User: The target is an SRPBCC family protein from Bacteroidota.

Target sequence: MENSKKITTETVFVNASKQVVWDILFHRFGETYLYNPNIEGSHKTNGRQGEIGCERECSIDKKTNIKERIVKAEEFKSVTIDIIGGNMPMVKEMQVIMNIESVSANQTKVSITAFYTTKPSFMAGLVKGMFKKMLFGVLIGLKYYLETGKPVTKKSFKPISAKYKMLHGNQAFAA

Starting minibinder sequence: DDYSEEEIRAFLRLALRFVFEDVEDDEEAEELIDDIADESEDLDDDQRERRREALREFVRNGGDDESMERAIEVLLEIA

Modelled complex:
């Protein structure tokens, strides 16, 4: 990836086992709409759920989508996802790694590492800010969904995120 | 392939609205502004400060269209 940059989110703690977290991230790959606040919907488009090579389409809005594929998985540790298509500007050269680590039988740490390119360079800061917010939002949504059983939507995410920030502070990323 | 100016401006509008959406805390807003203004290695101190000022105006005006367009023009001013 030419001119690639890397960001890693701060860790979010989820009161669920690593098996529960792994299930939604890997075995239920097409169901990311349940926790991802940045999209209106998602569904599996190719491959089998729970396998490397499984693909999903995520609808950002009525006219905008992204297509993603699992390219690597280390059971109970990480899922690596490539953006393989779609029509959203500036996201076509992005790879996302969902990291998890068990803290206890019923608590799991989660974080996201992303690799992306920025062209032209003057947009680097804005793109970084946008991705930081989007990616950390996924983790907040994941925590909410797994702890409450209630899906996250764009509408419902605002109060969810506000409560998280009140309880845990505003810093989402390592410096 | 390179993006057209129209595509870049459309992206900047979307990104500015998204990044600053629901930012209610002045300290949070300043951190975002600093990140955006300081990221590029090609800017001198005056250019960085112009970006900060334009982004602060955008935030102070509640993200209105006029201040957004002014911020976009400043962000596109590469030395």
């Amino acid at each position: 990836m030419e001119n690639s940059k890397k960001i890693t989110t701060e860790t979010v703690f989820v009161n669920a086992s690593k098996q529960v977290v792994w299930d939604i991230l890997f075995h239920r790959f097409g169901e990311t709409y349940l926790y991802n606040p940045n999209i209106e919907g998602s569904h599996k488009t190719n491959g089998r759920q729970g396998e490397i090579g499984c693909e999903r389409e995520c609808s950002i809005d009525k006219k905008t989508n992204i297509k993603e594929r699992i390219v690597k998985a280390e059971e109970f540790k990480s899922v690596t996802i490539d953006i393989i298509g779609g029509n959203m500007p500036m996201v076509k050269e992005m790879q996302v790694i969902m990291n998890i680590e068990s803290v206890s039988a019923n608590q799991t740490k989660v974080s996201i590492t992303a690799f992306y390119t920025t062209k032209p360079s003057f947009m680097a800061g804005l793109v970084k800010g946008m991705f930081k917010k989007m990616l950390f939002g996924v983790l907040i949504g994941l925590k909410y969904y797994l702890e409450t059983g209630k899906p996250v939507t764009k509408k419902s995410f605002k109060p969810i995120s506000a409560k998280y920030k009140m309880l845990h502070g505003n810093q989402a990323f390592a410096a | 392939d390179d993006y057209s100016e129209e595509e870049i401006r459309a992206f900047l509008r979307l990104a500015l609205r998204f990044v600053f959406e629901d930012v209610e805390d002045d300290e949070e807003a300043e951190e975002l502004i600093d990140d955006i203004a300081d990221e590029s290695e090609d800017l001198d101190d005056d250019q960085r400060e112009r970006r900060r000022e334009a982004l602060r105006e955008f935030v102070r005006n509640g993200g209105d269209d006029e201040s957004m367009e002014r911020a976009i023009e400043v962000l596109l001013e590469i030395a």

Model: Every structure and binding outcome here comes from prediction, not measurement.

User: The first candidate is Phe20Trp. Binder Phe20, in helix 1, only grazes target Lys133. Which binds more strongly, this or the starting design?

Model: The starting design is predicted to bind more strongly and remains the incumbent. The variant cannot be placed reliably on the target, so no contacts explain the loss.

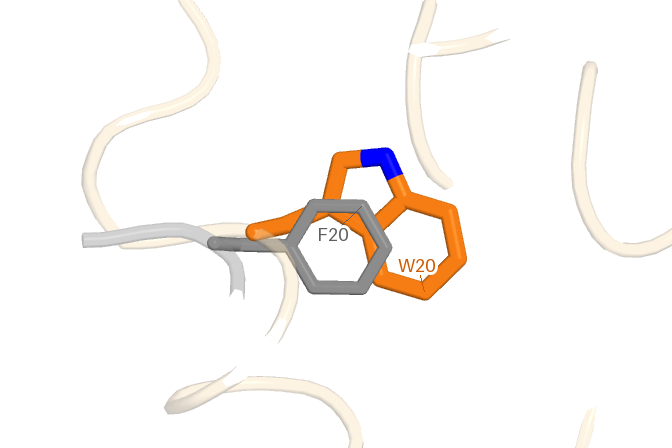
Phe20Trp, with the old side chain gray and the new one orange; target residues, blue in other close-ups, are too distant to draw. Here and below, any dashes link polar atoms that lie close in one sampled model; only those that persist from model to model count as bonds in the text.

User: What is the outcome of Leu16Tyr? This helix 1 leucine rests on target Leu126.

Model: A predicted improvement, making it the incumbent. Tyr16 has no steady target contact, but the binder shifts: its Tyr3 moves from target Met90 to Pro120 and Phe122, and its Asp2 gains a backbone hydrogen bond to target Lys119. The benefit may come indirectly from that repositioning.

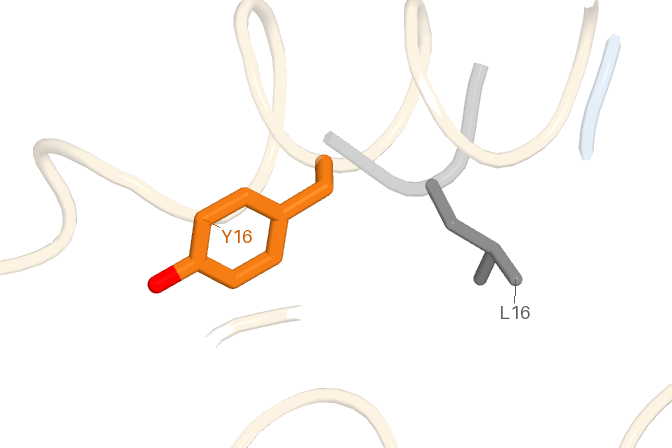
Leu16Tyr, with the old binder laid onto the new pose and no target residue in range.

User: Predict the consequence of Val19Ile. Val19, in helix 1, touches target Met130 and makes a backbone hydrogen bond to Lys133.

Model: Stronger engagement is expected, and the mutation is kept. Ile19 lies against target Gly129 and Met130, while binder Phe18 also reaches Met130 and binder Glu24 forms a salt bridge with target Lys158. The extra carbon plausibly fills space beside the glycine, which has no side chain.

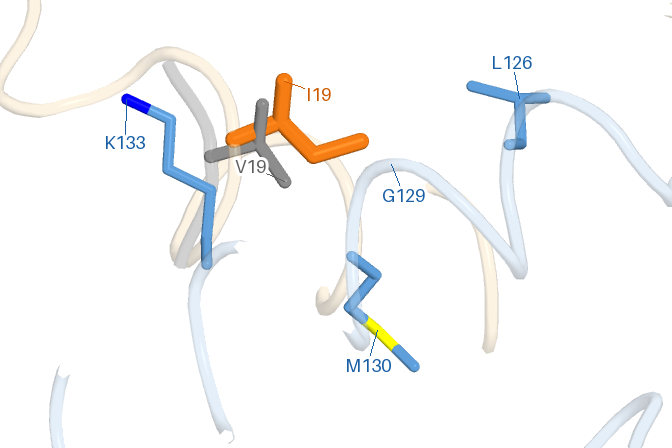
Val19Ile beside target Leu126, Gly129, Met130 and Lys133.

User: Is Asp1Gln with Asp22Asn and Glu24Gln better, worse or the same? Among these loop residues, Asp1 has no steady partner, Asp22 touches target Lys158, and Glu24 bridges to that lysine.

Model: Far worse, by prediction. Asn22 only brushes target Lys133 and Phe157, and Gln24 rests on target Ala162. Removing negative charge near Lys158 is a likely cause, though no mutation is isolated.

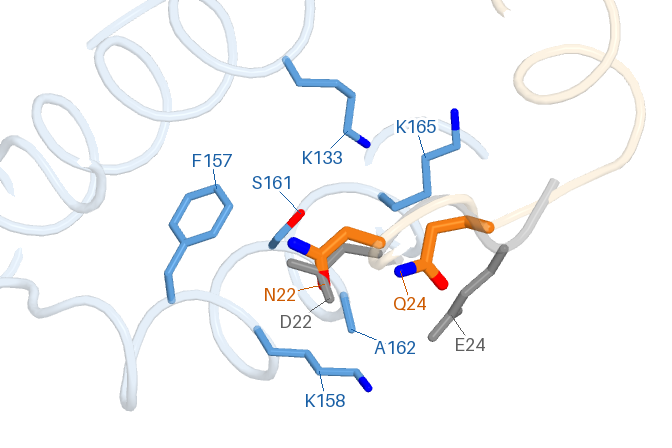
Glu24Gln and Asp22Asn, overlaid in the new pose, near target Lys133, Phe157, Lys158 and Ala162.

User: Rank Ala10Trp with Ile36Val and Glu49Asp against the incumbent. Ala10 in helix 1 grazes target Pro89, Ile36 in helix 2 contacts target Gly125 and Leu126, and Glu49 in helix 3 has no steady target contact.

Model: The candidate is predicted to bind more strongly, and all three mutations carry forward. Trp10 spreads across target Lys63, Thr64, Asn87 and Pro89, hydrogen bonding to Thr64. Val36 keeps the same partners, and Asp49 still has none. The broad indole ring is a plausible contributor, but the gain belongs to the set.

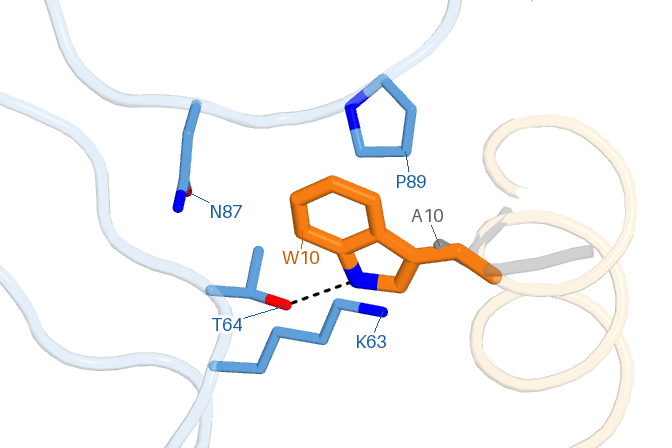
Ala10Trp with target Lys63, Thr64, Asn87 and Pro89.

User: What does Phe18Ile do to binding? This helix 1 ring sits against target Asn38, Ile60, Met130 and Met134.

Model: A reduction is predicted. Ile18 keeps both methionines but loses Asn38 and Ile60, and binder Arg17 loses its hydrogen bond to the target Ile60 backbone. The shorter side chain probably cannot span this patch as the ring does.

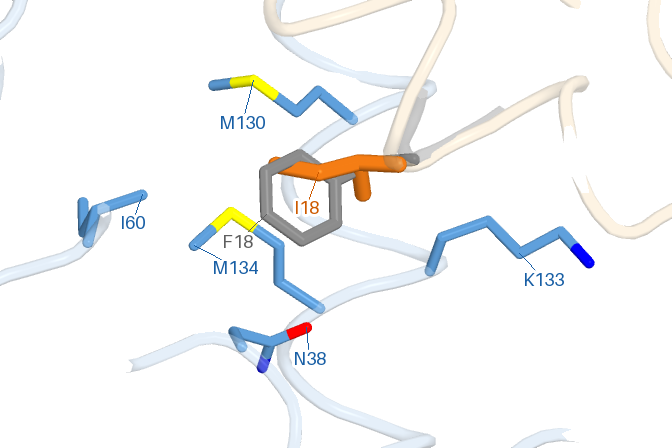
Phe18Ile among target Asn38, Ile60, Met130 and Met134.

User: Predict the effect of Glu21Gly, Glu39Asn and Ile78Ala together. Loop residue Glu39 forms salt bridges with target Lys5 and Lys128 and touches Ala124 and Gly125. Binder Glu21, in a loop, and Ile78, in helix 4, lack steady target contacts.

Model: Much weaker engagement is expected. The new residues only skim the target: Gly21 at Lys158 and Asn39 at Leu126, with no steady contact for Ala78. Losing Glu39's salt bridges may matter most, although glycine could also loosen its loop.

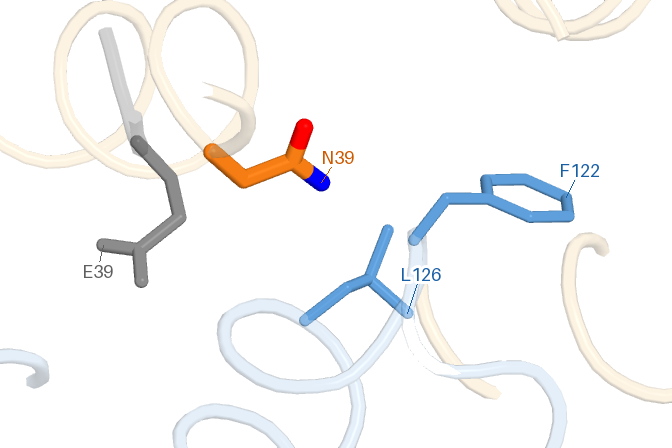
Glu39Asn, overlaid in the new pose, near target Phe122 and Leu126.

User: Is Glu27Ala better, worse or the same? Glu27, in helix 2, has no consistent target partner.

Model: About the same in the predictions, so the incumbent stays. Ala27 has no partner either, suggesting that this charge contributes little to the interface.

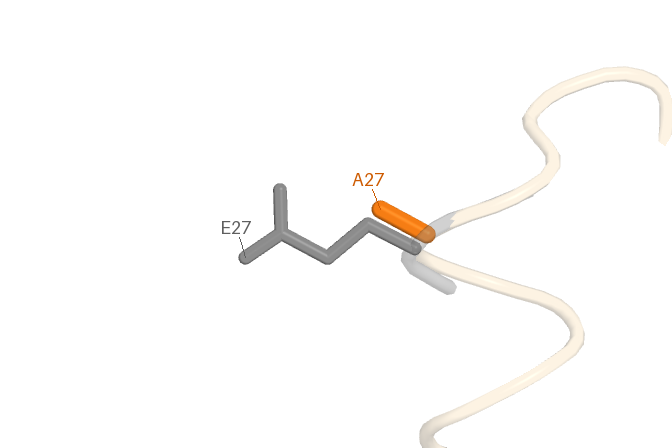
Glu27Ala, with no target residue near enough to draw.

User: Rank Ile78Ala alone against the incumbent, where that helix 4 residue makes no lasting target contact.

Model: Their predicted binding looks equivalent, and the mutation is not kept. Ala78 grazes target Phe122, which binder Leu76 now contacts. This points to Glu39Asn, Glu21Gly or a combined effect as the source of the earlier large loss.

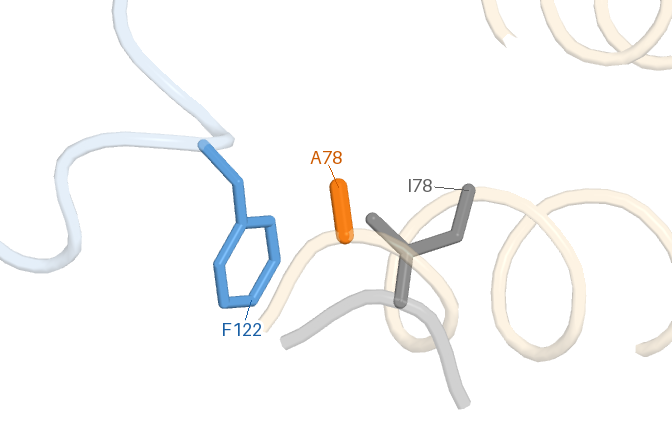
Ile78Ala beside target Phe122.

User: What is the outcome of Trp10Asp, Arg17Pro and Phe18Ile, all in helix 1? Trp10 covers the patch around target Thr64, Arg17 hydrogen bonds to the backbones of target Asn38 and Ile60, and Phe18 spans those two residues, Met130 and Met134.

Model: A predicted reduction. Asp10 trades broad packing for a salt bridge with target Lys63, Pro17 has no steady partner, and Ile18 touches target Met130, Lys133 and Met134. Phe18Ile is already unfavorable alone, so the cost of the other two is uncertain.

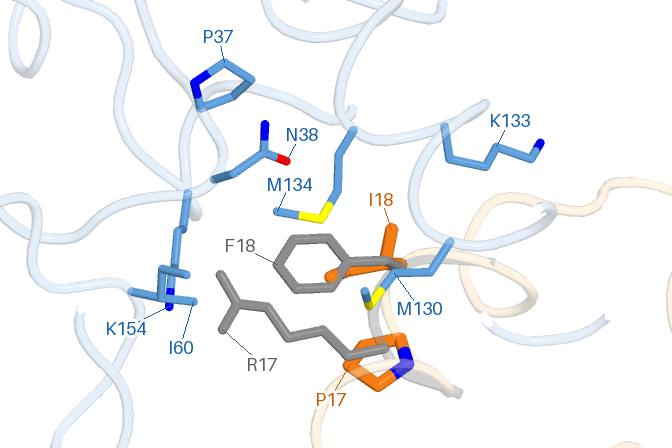
Phe18Ile and Arg17Pro near target Asn38, Ile60, Met130, Met134 and Lys154.

User: Predict the consequence of Glu7Asp. Glu7, in helix 1, lightly touches target Pro89 and Met90.

Model: Probably no change in modelled engagement, so Glu7 stays. Asp7 brushes the same residues, and such a marginal contact seems indifferent to the acid's length.

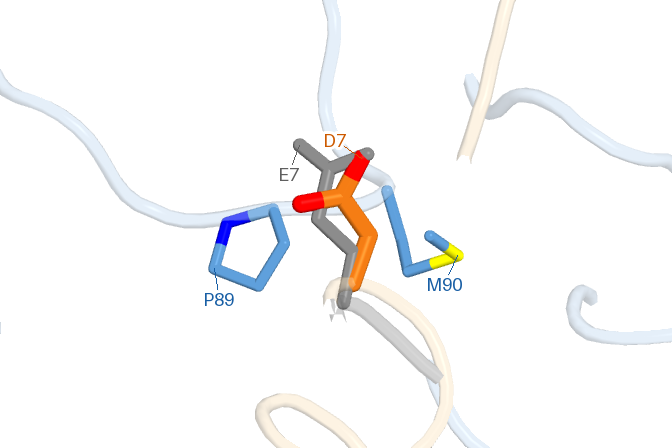
Glu7Asp beside target Pro89 and Met90.

User: Is Tyr3Phe better, worse or the same? This loop tyrosine lies against target Pro120 and Phe122.

Model: Computed binding is about the same, and Tyr3 remains. Phe3 keeps both partners, which suggests that the ring makes the contact and the hydroxyl is dispensable.

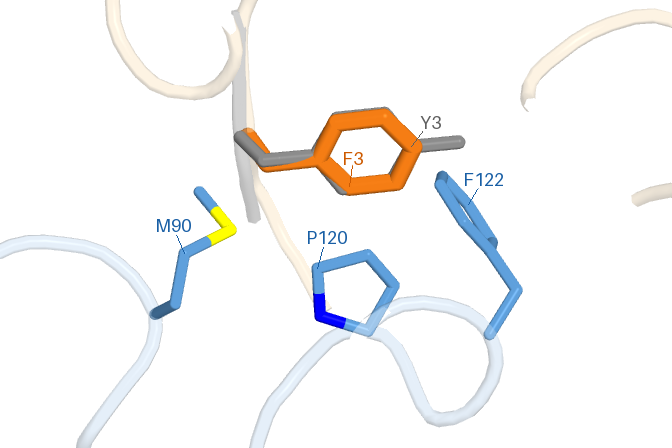
Tyr3Phe with target Met90, Pro120 and Phe122.

User: Rank Ile8Met, Leu14Ala and Val36Asn together against the incumbent. In helix 1, Ile8 contacts target Phe122 and Met123, and Leu14 target Pro89. Val36, in helix 2, rests on target Gly125 and Leu126.

Model: The incumbent is predicted to bind far more strongly. Met8 keeps only Phe122, Ala14 meets target Met130, and Asn36 hydrogen bonds to the backbones of Gly125 and Leu126. The binder shifts, and its Tyr3 leaves target Pro120 and Phe122. The new bonds may not repay the lost hydrophobic packing, but no single mutation can be blamed.

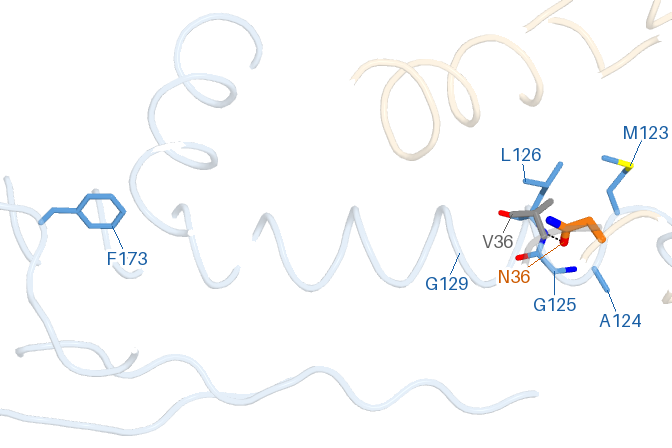
Val36Asn near target Gly125, Leu126, Gly129 and Phe173.

User: What is the outcome of Val36Leu, at that same contact with target Gly125 and Leu126?

Model: A reduction in predicted binding. Leu36 keeps both partners, but binder Glu39 loses its salt bridge to target Lys5 and its contact with Ala124. Isoleucine and valine, both found here in incumbents, branch next to the backbone; leucine branches farther out and may fit less well.

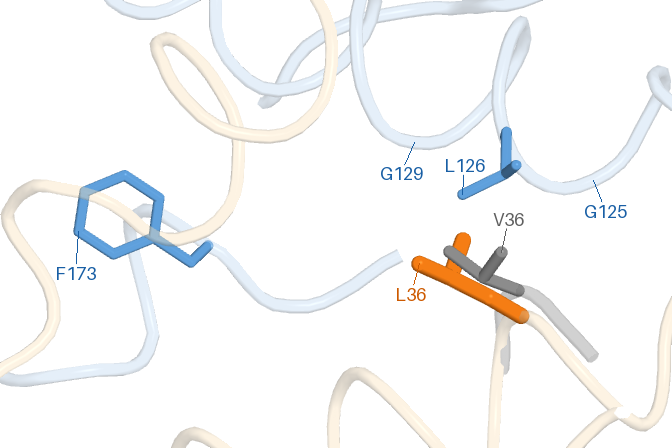
Val36Leu with target Gly125, Leu126, Gly129 and Phe173.

User: Predict the effect of Ala15Pro. Ala15, within helix 1, just reaches target Leu126 and Met130.

Model: Much weaker engagement is expected. Pro15 sits against both, but the pose changes: binder Trp10 loses its hydrogen bond to target Thr64, and binder Ile8 leaves target Met123. Proline lacks the amide hydrogen a helix needs and probably distorts this central one.

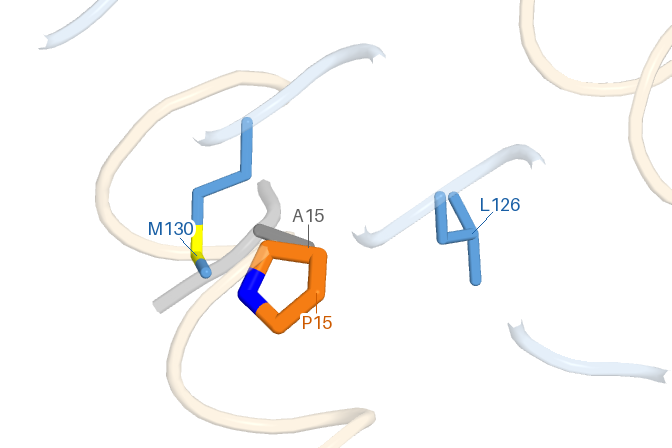
Ala15Pro beside target Leu126 and Met130.

User: Is Phe18Val with Val23Trp and Leu75Met better, worse or the same? Phe18 contacts target Asn38, Ile60, Met130 and Met134, loop residue Val23 grazes target Lys133, and Leu75 in helix 4 rests on target Phe122.

Model: Far worse, by prediction. Val18 retains only Met134, Trp23 skims target Lys158, and Met75 skims target Phe122 and Met123. Shrinking position 18 again seems costly, though the other mutations may add to the loss.

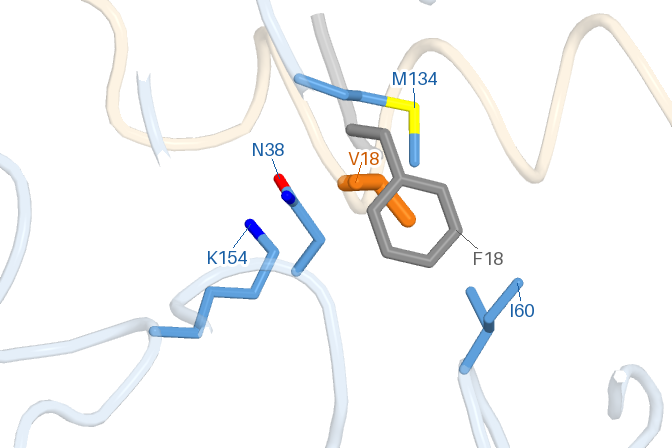
Phe18Val, overlaid in the new pose, with target Asn38, Ile60, Met134 and Lys154.

User: Rank Leu75Arg against the incumbent, whose helix 4 leucine lies against target Phe122.

Model: The incumbent is predicted to bind far more strongly. The variant has no reliable placement, so its contacts are unknown. A charged group may be poorly tolerated at this hydrophobic spot, or may disturb the binder's own packing.

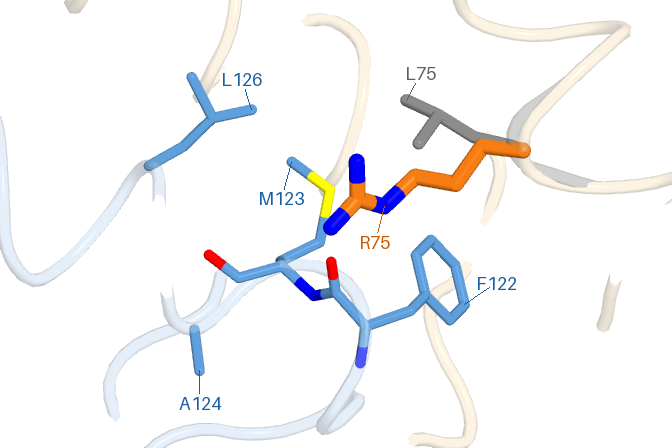
Leu75Arg, laid onto the earlier pose, near target Phe122, Met123, Ala124 and Leu126.

User: Which design is best overall?

Model: The one carrying Ala10Trp, Leu16Tyr, Val19Ile, Ile36Val and Glu49Asp. It is predicted to bind far better than the start, with a confidently modelled interface.

Final sequence: DDYSEEEIRWFLRLAYRFIFEDVEDDEEAEELIDDVADESEDLDDDQRDRRREALREFVRNGGDDESMERAIEVLLEIA

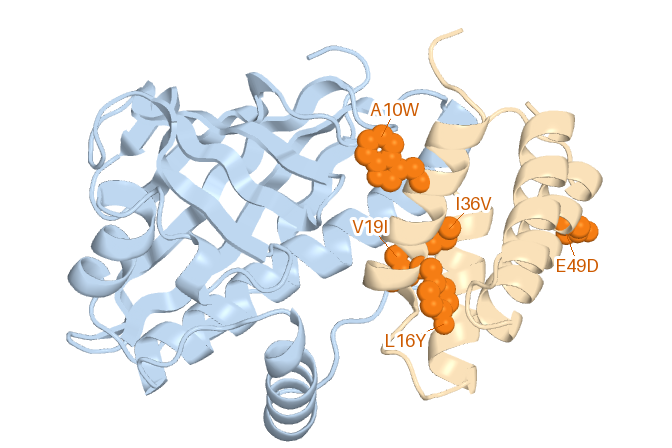
The final complex, with the target pale blue, the binder pale orange and side chains changed from the start as orange spheres.

User: What does this target want from a binder?

Model: The predictions favor an unbroken helix 1 presenting hydrophobic side chains to target Pro89, Met90 and the stretch from Phe122 to Met134. On the binder, that means Phe11 at the center (never varied here), a ring at 18, isoleucine at 19 and probably tryptophan at 10. Tyr16 seems to help indirectly. Compact Val36 suits target Gly125 and Leu126, while binder Leu75 and an aromatic residue at 3 meet target Phe122.

Around this core, the predictions appear to favor acids at binder positions 22, 24 and 39, facing target lysines, though that evidence comes from combined mutations. Binder positions 7, 27 and 78 tolerate the changes tried. The changes to avoid are proline within helix 1, smaller aliphatic residues at 18, tryptophan at 20, leucine at 36, arginine at 75 and, probably, neutralizing those lysine-facing acids.